# Substitutions in a minibinder against a Kitasatospora collagenase

The target was a microbial collagenase from an unclassified Kitasatospora, possibly a single domain of the enzyme.

Target sequence: MRNCTCHLAVGAPRRPPTPGRGAPTAPECTGPDTRQLDRGCGRSGVAATAGNYAYFYLYVPAGTTGLTITAAGGTGNADLYYSGSDWATTGSSTARSTGGGNAETLTVSNPHAGYHYVSLYGQQSFGGVSVSTSY

Starting binder sequence: QARRYRFRYPSGITIEFSAEQLERGRIEFGLTKPEDFVEALRRLLRRDPVRGMRVLARVAGAEFEEIN

Predicted complex (target, then binder):
């Protein structure tokens, strides 16, 4: 076990979005909450300073067989955190994908219906990173 | 076909990952245990990732399986 997490998750999002659309090259998600990810879209240009987070969430419909979360591109060193219950942090997460650079992936099998949480953590300051989901 | 694994928490949340992710130390799971136990398990995971994952699953009440 590489991640010792003993901290309670931060609060849940209060503004869940609804719409999503498929796209061939992961276009920007268009909802009013820039933290929302959706099927077929992502968020680009993501940045944070070392020790800080960029937070995201998504709604997964019932019957989904897999959820893959990918970070890529940009500069710096972002680590990818996932939580199936609340905001994902270094102190409260289900799993993380780490390593040098920003290329990270996590896969959740048969995810429950409802909200899932994703964040990028600045292991070092990072910028220009893209985050997307496939489900 | 590359080997893949599943780690299923008691809650039902299931993380799937590749042997490469495991062996390179790219994928990590939350565990709430005393620091000296976690560090010992971390050292085992570096040396023998699959055995370390079986220990992790046992102490977390989770299931760990190969699916390829």
């Amino acid at each position: 076990m590489r991640n010792c997490t003993c901290h309670l998750a931060v609060g849940a999002p209060r503004r869940p979005p609804t719409p999503g659309r498929g796209a061939p090259t992961a276009p920007e998600c268009t909802g009013p909450d820039t933290r929302q990810l959706d099927r077929g879209c992502g968020r680009s240009g993501v940045a944070a300073t070392a020790g800080n987070y960029a937070y995201f969430y998504l709604y997964v419909p019932a019957g989904t067989t897999g959820l893959t979360i990918t970070a890529a591109g940009g500069t710096g060193n972002a680590d990818l955190y996932y939580s199936g219950s609340d905001w994902a942090t270094t102190g409260s997460s289900t799993a993380r994908s780490t390593g040098g650079g920003n290329a990270e992936t996590l896969t959740v099998s048969n995810p429950h219906a409802g909200y899932h949480y994703v964040s990028l953590y600045g292991q070092q300051s990072f910028g220009g990173v893209s985050v997307s989901t496939s489900y | 076909q590359a080997r893949r694994y599943r780690f299923r928490y008691p809650s039902g949340i299931t993380i799937e990952f590749s042997a490469e992710q495991l062996e390179r130390g790219r994928i990590e799971f939350g565990l709430t245990k005393p620091e000296d136990f976690v560090e010992a398990l971390r050292r085992l995971l570096r040396r023998d990732p699959v055995r370390g994952m079986r220990v992790l699953a046992r102490v977390a009440g989770a299931e760990f399986e190969e699916i390829n």

The structures and binding effects described here, however plausible, were computed and not measured.

Step 1. G30A, in the binder's third strand, had a positive predicted effect and was carried forward. The glycine had only grazed target T5, S93 and T94, whereas the alanine formed a backbone hydrogen bond with T94, and the binder shifted on the target. Alanine restricts the backbone more than glycine does, which may have steadied the strand for pairing.

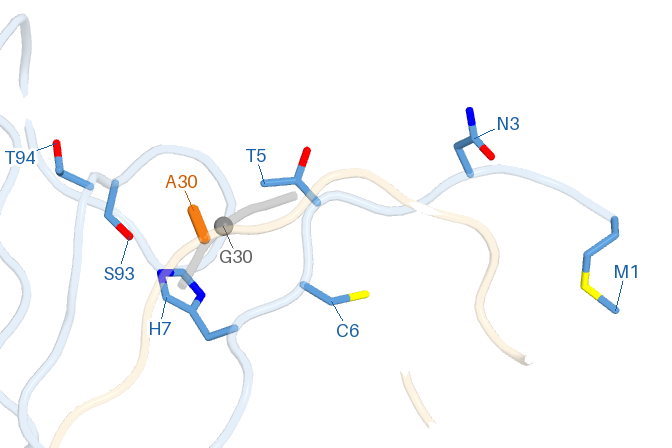
G30A near target T5, H7, S93 and T94, with the old side chain in gray, the new one in orange and target residues in blue. These views use one predicted model apiece and draw its polar contacts as dashes; the discussion ignores those that don't recur across predictions.

Step 2. S18P, in the second strand, was predicted to be strongly deleterious and was dropped. The serine had made no lasting contact with the target, yet the variant could not be placed reliably. Proline lacks an amide hydrogen and constrains the chain, so it may have disturbed the strand in this particular sequence, but no lost contact at that position explained the result.

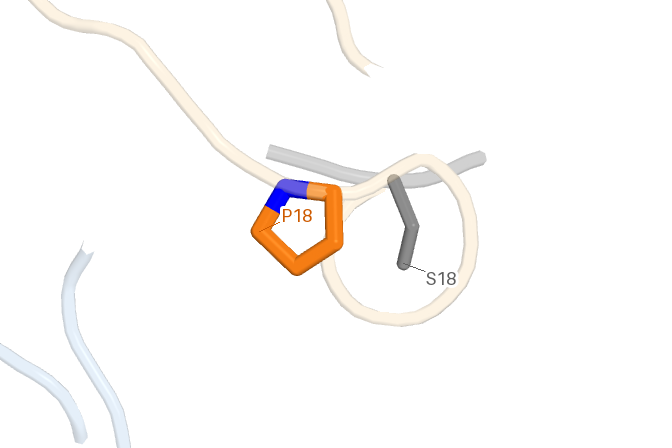
S18P, superimposed on the earlier design's pose, with no target residue near enough to be drawn.

Step 3. The predicted effect of I27Q, in the third strand, was strongly negative. The isoleucine had rested against target L106, and with glutamine no dependable binding mode emerged. A polar amide was probably a poor partner for this hydrophobic spot. The G30A variant remained the best design so far.

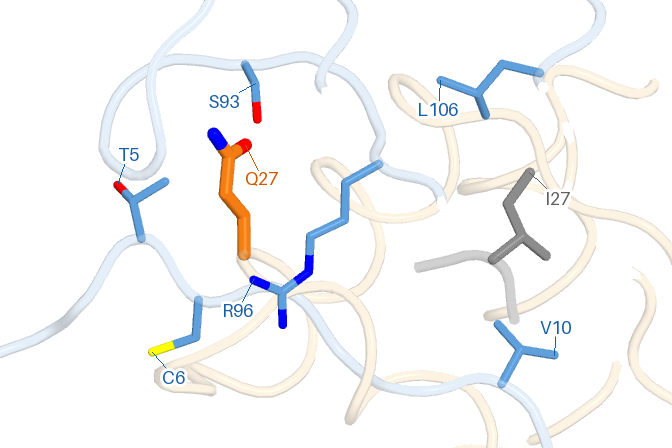
I27Q, superimposed on the earlier pose, with target V10, R96 and L106.

Step 4. K33Q, further along the third strand, was predicted to be deleterious and was not kept. Both residues made the same backbone hydrogen bond with target C4, and binder I13 gained a contact with target T94. These contacts did not account for the decline.

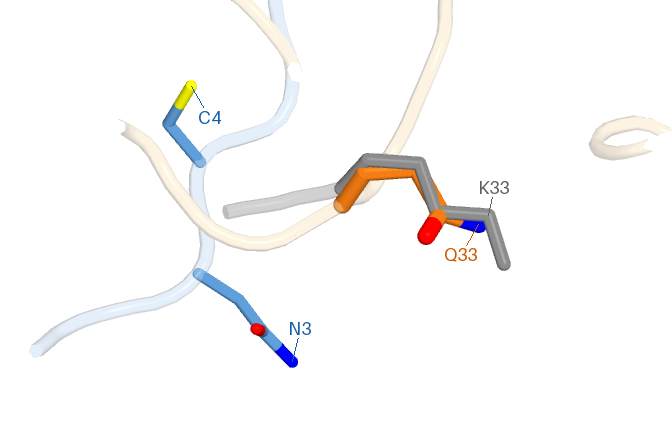
K33Q beside target N3 and C4.

Step 5. R6Q/T14H/R26S/V38I, spread over the three strands and the second helix, had a strongly negative predicted effect and was discarded. Binder R6 had only brushed target S109, while binder T14 had paired with the S109 backbone and binder V38 had lain against target C6 and L8. Binder R26 had hydrogen-bonded to the backbone of target T98 and A103 and formed a salt bridge with E104. The variant had no reliable placement. Losing the arginine was a plausible cause, but the four effects could not be separated.

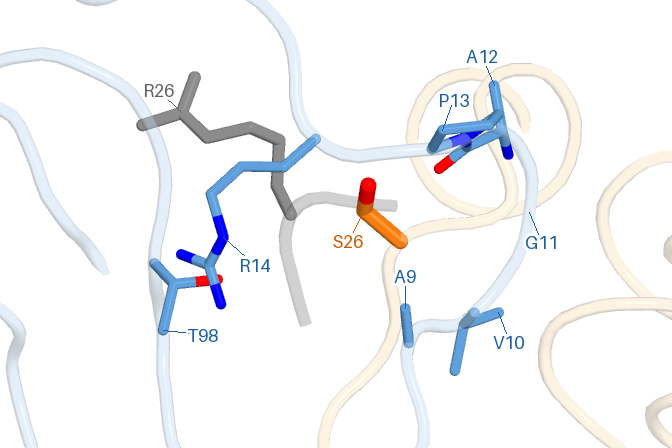
R26S, superimposed on the earlier pose, with target V10, A12, R14 and T98.

Step 6. R26Y, alone in the third strand, was predicted to be strongly deleterious and was rejected. No well-defined complex remained. Tyrosine is large and can donate a hydrogen bond, but it lacks the charge and flexibility that presumably suited arginine to target E104 and the backbone of T98 and A103.

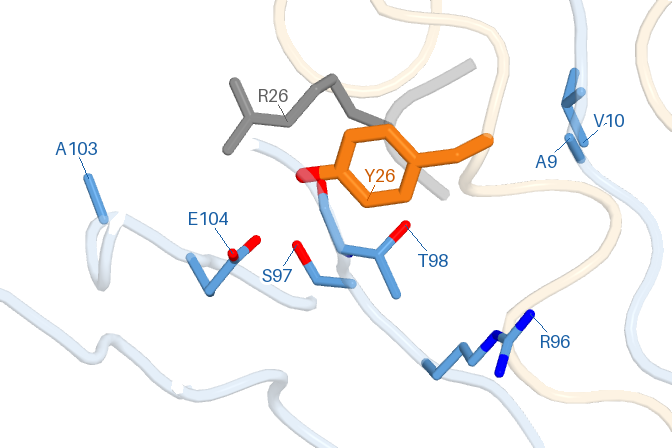
R26Y, superimposed on the earlier pose, with target T98, A103 and E104.

Step 7. V38S, in the second helix, was predicted to be about neutral, and the best design so far was unchanged. The valine had touched target C6 and L8, whereas the smaller, polar serine made no persistent contact. This hydrophobic contact therefore appeared to contribute little at this stage.

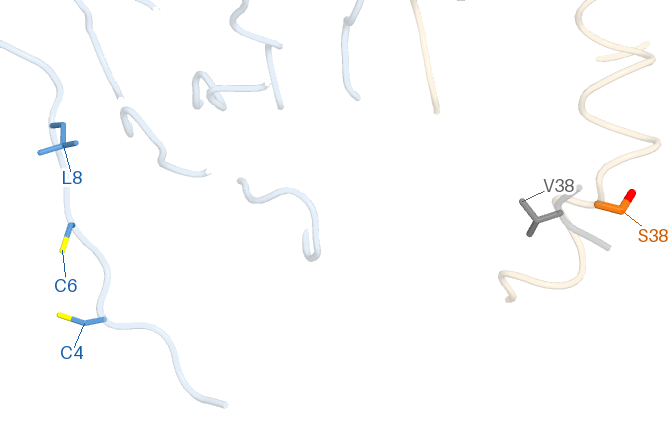
V38S with target C4, C6 and L8.

Step 8. For I13D, in the second strand, the predicted effect was strongly negative, and the isoleucine was retained. It had sat against target G84 and H112, while the aspartate variant found no convincing position. The cost of stripping water from a carboxylate at a site that had held a nonpolar side chain was a likely reason.

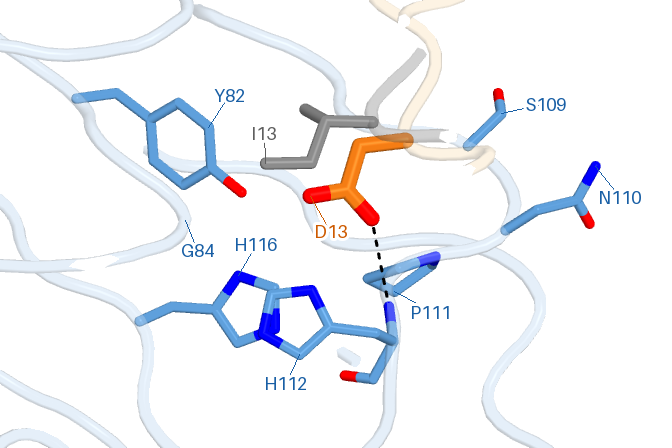
I13D with target Y82, G84 and H112.

Step 9. E16D/L22F/T32D/R46L was predicted to be deleterious and was not adopted. In the binder's second strand, D16 kept the backbone pairing with target T107 but lost the hydrogen bond to S109. In the third strand, binder D32 lost the threonine's hydrogen bond to target T5. In the first helix, binder F22 stayed against target V10 and added a backbone bond with G11, while L46 in the second helix reached target A12. Elsewhere, binder R6 bonded to target S109, and binder I13 exchanged target H112 for T94. The lost hydrogen bonds may have outweighed the gains, though no single substitution could be blamed.

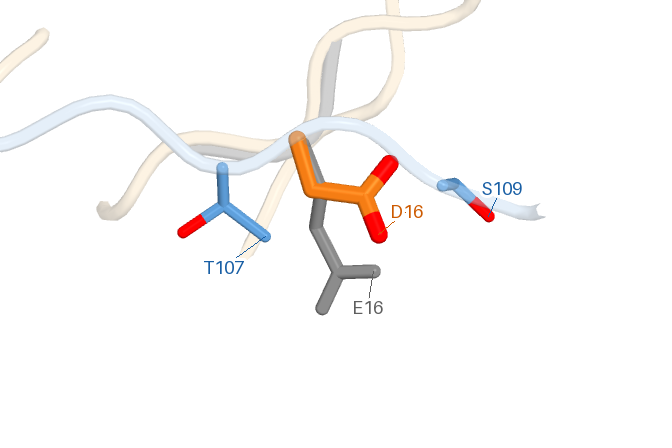
E16D with target T107 and S109.

Step 10. E16V had a strongly negative predicted effect and was set aside. The glutamate had lain along target T107 and hydrogen-bonded to S109, and the valine variant could not be positioned with any certainty. Valine generally suits strands, so the result suggested that reach and polarity mattered more here than strand preference.

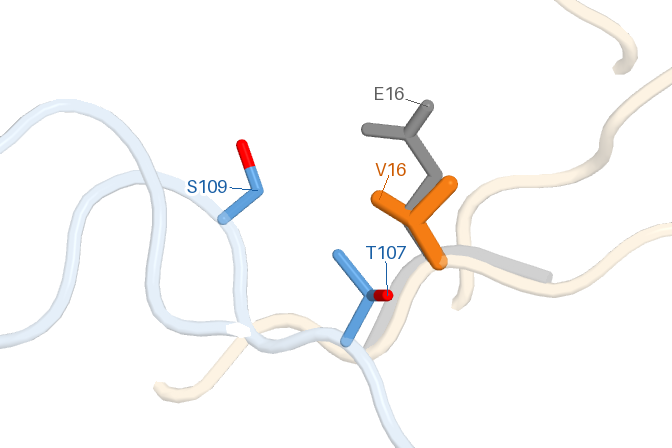
E16V with target T107 and S109.

Step 11. R26N was predicted to be strongly deleterious, so the arginine stayed. Its contacts with target T98, G99, A103 and E104 gave way to an uncertain binding mode. Asparagine can form hydrogen bonds but is short and neutral, implying that polarity alone was not enough at this third-strand position.

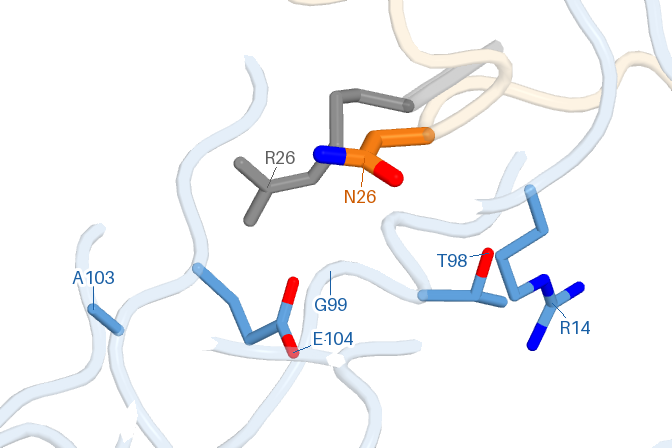
R26N with target R14, T98, G99, A103 and E104.

Step 12. D36E, in the second helix, was predicted to be beneficial and joined G30A in the best design so far. The aspartate had no regular partner on the target, whereas the glutamate lay against target M1. Because the charge was unchanged, the gain probably came from the longer reach or from glutamate's greater preference for helices.

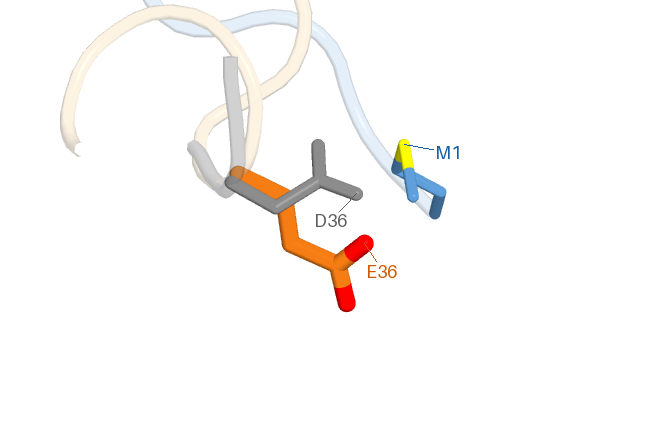
D36E beside target M1.

Step 13. The predicted effect of K33V, in the third strand, was negative, and the lysine was kept. The backbone bond with target C4 persisted, but other contacts rearranged. Binder I13, A30 and T32 gained contacts with target T94, H7 and N3, respectively, while binder I13 left target H112 and binder L31 and V38 both left target L8. Poorer burial of L8 may have contributed in this variant.

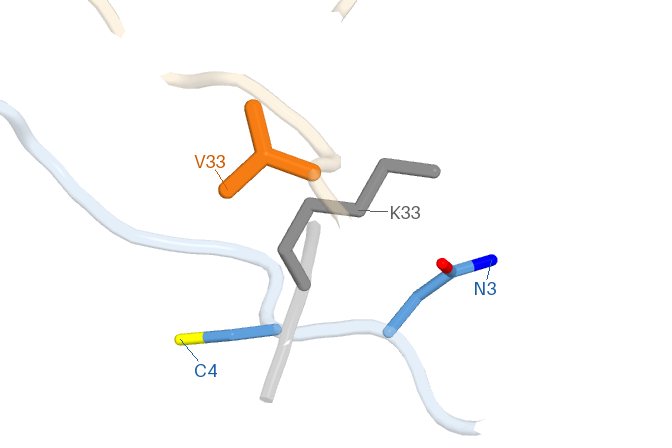
K33V beside target N3 and C4.

Step 14. Y9M, in the first strand, was predicted to be strongly deleterious and was not retained. The tyrosine had leaned on target T94 and hydrogen-bonded to its backbone. With methionine, the complex was poorly defined. Methionine has no hydroxyl to make that bond, on which the design may have depended at this stage.

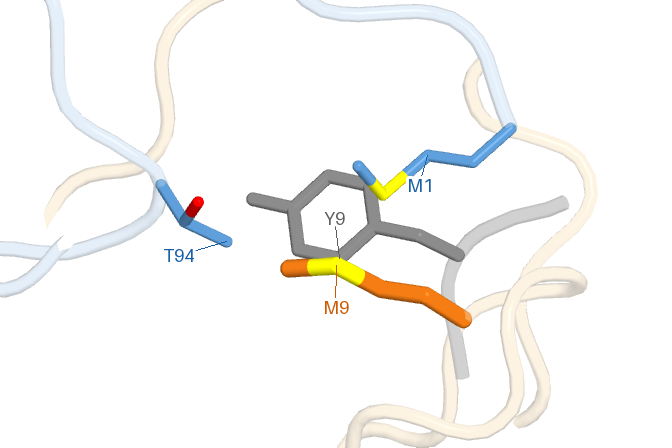
Y9M with target M1 and T94.

Step 15. E16D/L22F/P34R/L41Q gave a strongly negative predicted effect and was dropped. Binder E16 had engaged target T107 and S109, and binder P34, ending the third strand, had skimmed target M1, R2 and N3. From the first and second helices, binder L22 and L41 had covered target V10 and L8, respectively. No trustworthy arrangement was found for the variant. A polar glutamine against target L8 was one possible cause among several.

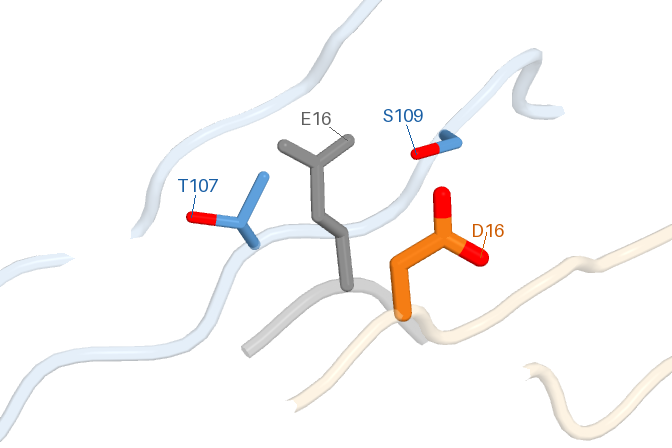
E16D, one of the four substitutions, with target T107 and S109.

Step 16. P49V, in the third helix, was predicted to be strongly deleterious and was rejected. Unlike the proline, which had no stable contact, the valine touched target V10, and binder E35 gained a backbone bond with target R2. However, the backbone bond between binder A30 and target T94, acquired in step 1, disappeared. Removing the proline may have altered the fold enough to disturb that pairing.

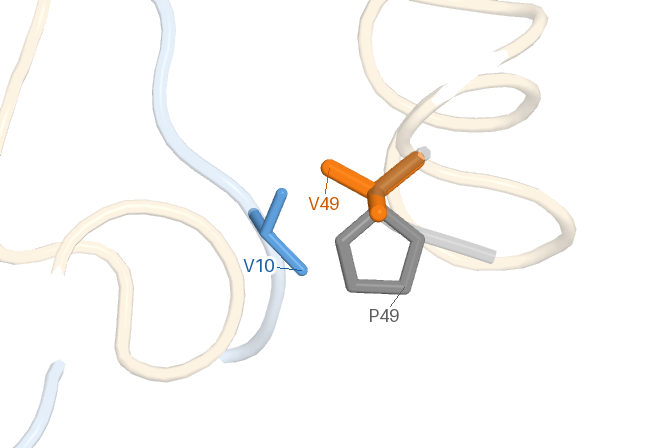
P49V beside target V10.

Step 17. On its own, E16D had a strongly negative predicted effect, leaving G30A/D36E as the best design so far. The contacts with target T107 and S109 were replaced by an unreliable placement. Aspartate keeps the charge but is one methylene shorter, so length appeared to matter. The same substitution had lost the S109 bond in step 9, although there, in a different sequence, the complex had stayed defined.

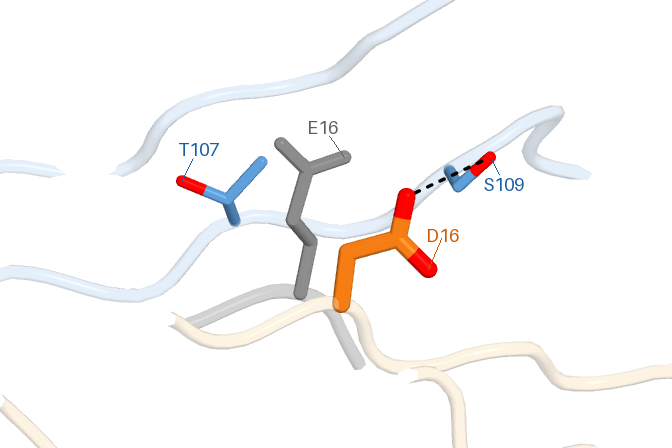
E16D as a single substitution, with target T107 and S109.

Step 18. Y9M/S18P/K33V/E36V was predicted to be beneficial, and all four substitutions were carried forward. Binder M9 stayed against target T94 without the tyrosine's hydrogen bond, and binder V33 kept its backbone bond with target C4 while also reaching L8. Binder P18 and V36 made no lasting contact, so position 36 no longer touched target M1.

Elsewhere, binder I15 exchanged target Y82 for V108, binder G25 gained a backbone bond with target A12, and binder I13 left target H112. Binder R26 left target G99 and approached the like-charged R14. Y9M, S18P and K33V had each been deleterious alone in earlier predictions, and E36V was never isolated. The gain may have reflected a joint adjustment of the interface, and could not be assigned to one substitution.

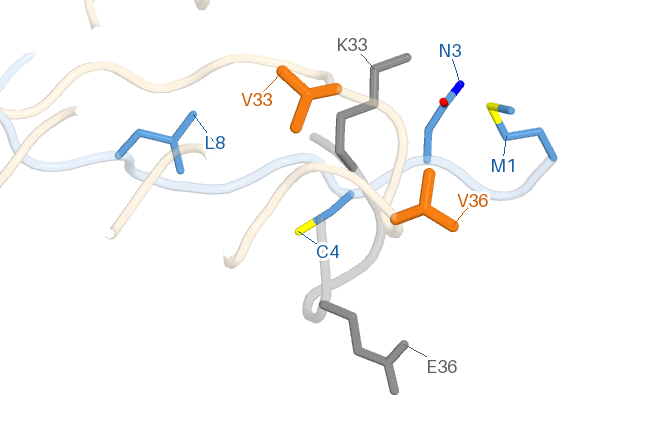
K33V and E36V with target M1, N3, C4 and L8.

Step 19. For L22A/R26Q/T32V/E35M, the predicted effect was strongly negative, and the variant was discarded. In the first helix, binder A22 still touched target V10 but lost the backbone bond with A12. In the third strand, binder Q26 and V32 lost side-chain hydrogen bonds to target T98 and T5, respectively, while M35 in the second helix added contacts with target N3 and C4. Binder E23 replaced G25 in bonding to target A12, binder I15 returned from target V108 to Y82, and binder I27 left target L106. Relieving the like-charge pairing with target R14 apparently did not offset the losses, whose individual weights remained unknown.

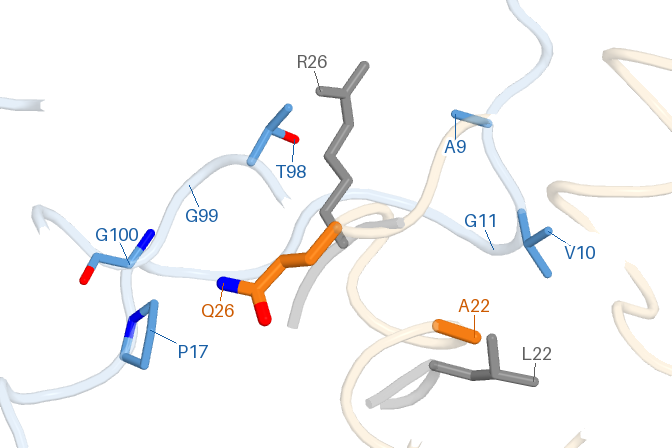
R26Q and L22A with target V10, G11, T98 and G99.

The best design overall came from step 18. It differed from the start by Y9M/S18P/G30A/K33V/D36V, and the combined predicted effect was strongly positive.

Final binder sequence: QARRYRFRMPSGITIEFPAEQLERGRIEFALTVPEVFVEALRRLLRRDPVRGMRVLARVAGAEFEEIN

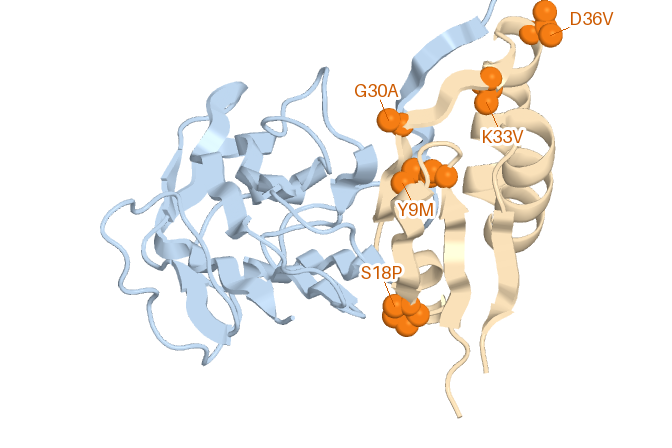
The final complex, with the target in pale blue, the binder in pale orange and the side chains that differ from the start as orange spheres.

For this target, the predictions favored a binder built around backbone pairing. In the confidently modelled final complex, binder T14 and E16 paired with target S109 and T107. The binder's third strand paired along both edges: R26, E28 and A30 with target T98, R96 and T94, and binder I27, F29, L31 and V33 with target V10, L8, C6 and C4. Nonpolar side chains accompanied this pairing, with binder L22, F29, L45 and M53 around target V10, binder V33 and L56 against target L8, and binder I15 against target A95 and V108. Binder E28 added salt bridges with target R14 and R96.

At individual binder positions, the predictions favored alanine over glycine at 30, isoleucine over the polar replacements tried at 13 and 27, and glutamate over aspartate or valine at 16. Arginine was preferred at 26, even though its salt bridge with target E104 was absent from the final complex. Position 38 tolerated serine when tested, whereas replacing P49 with valine was disfavored despite the added contacts. M9, P18 and V33 were favored only together and alongside V36, so the predictions argued against introducing any of them singly.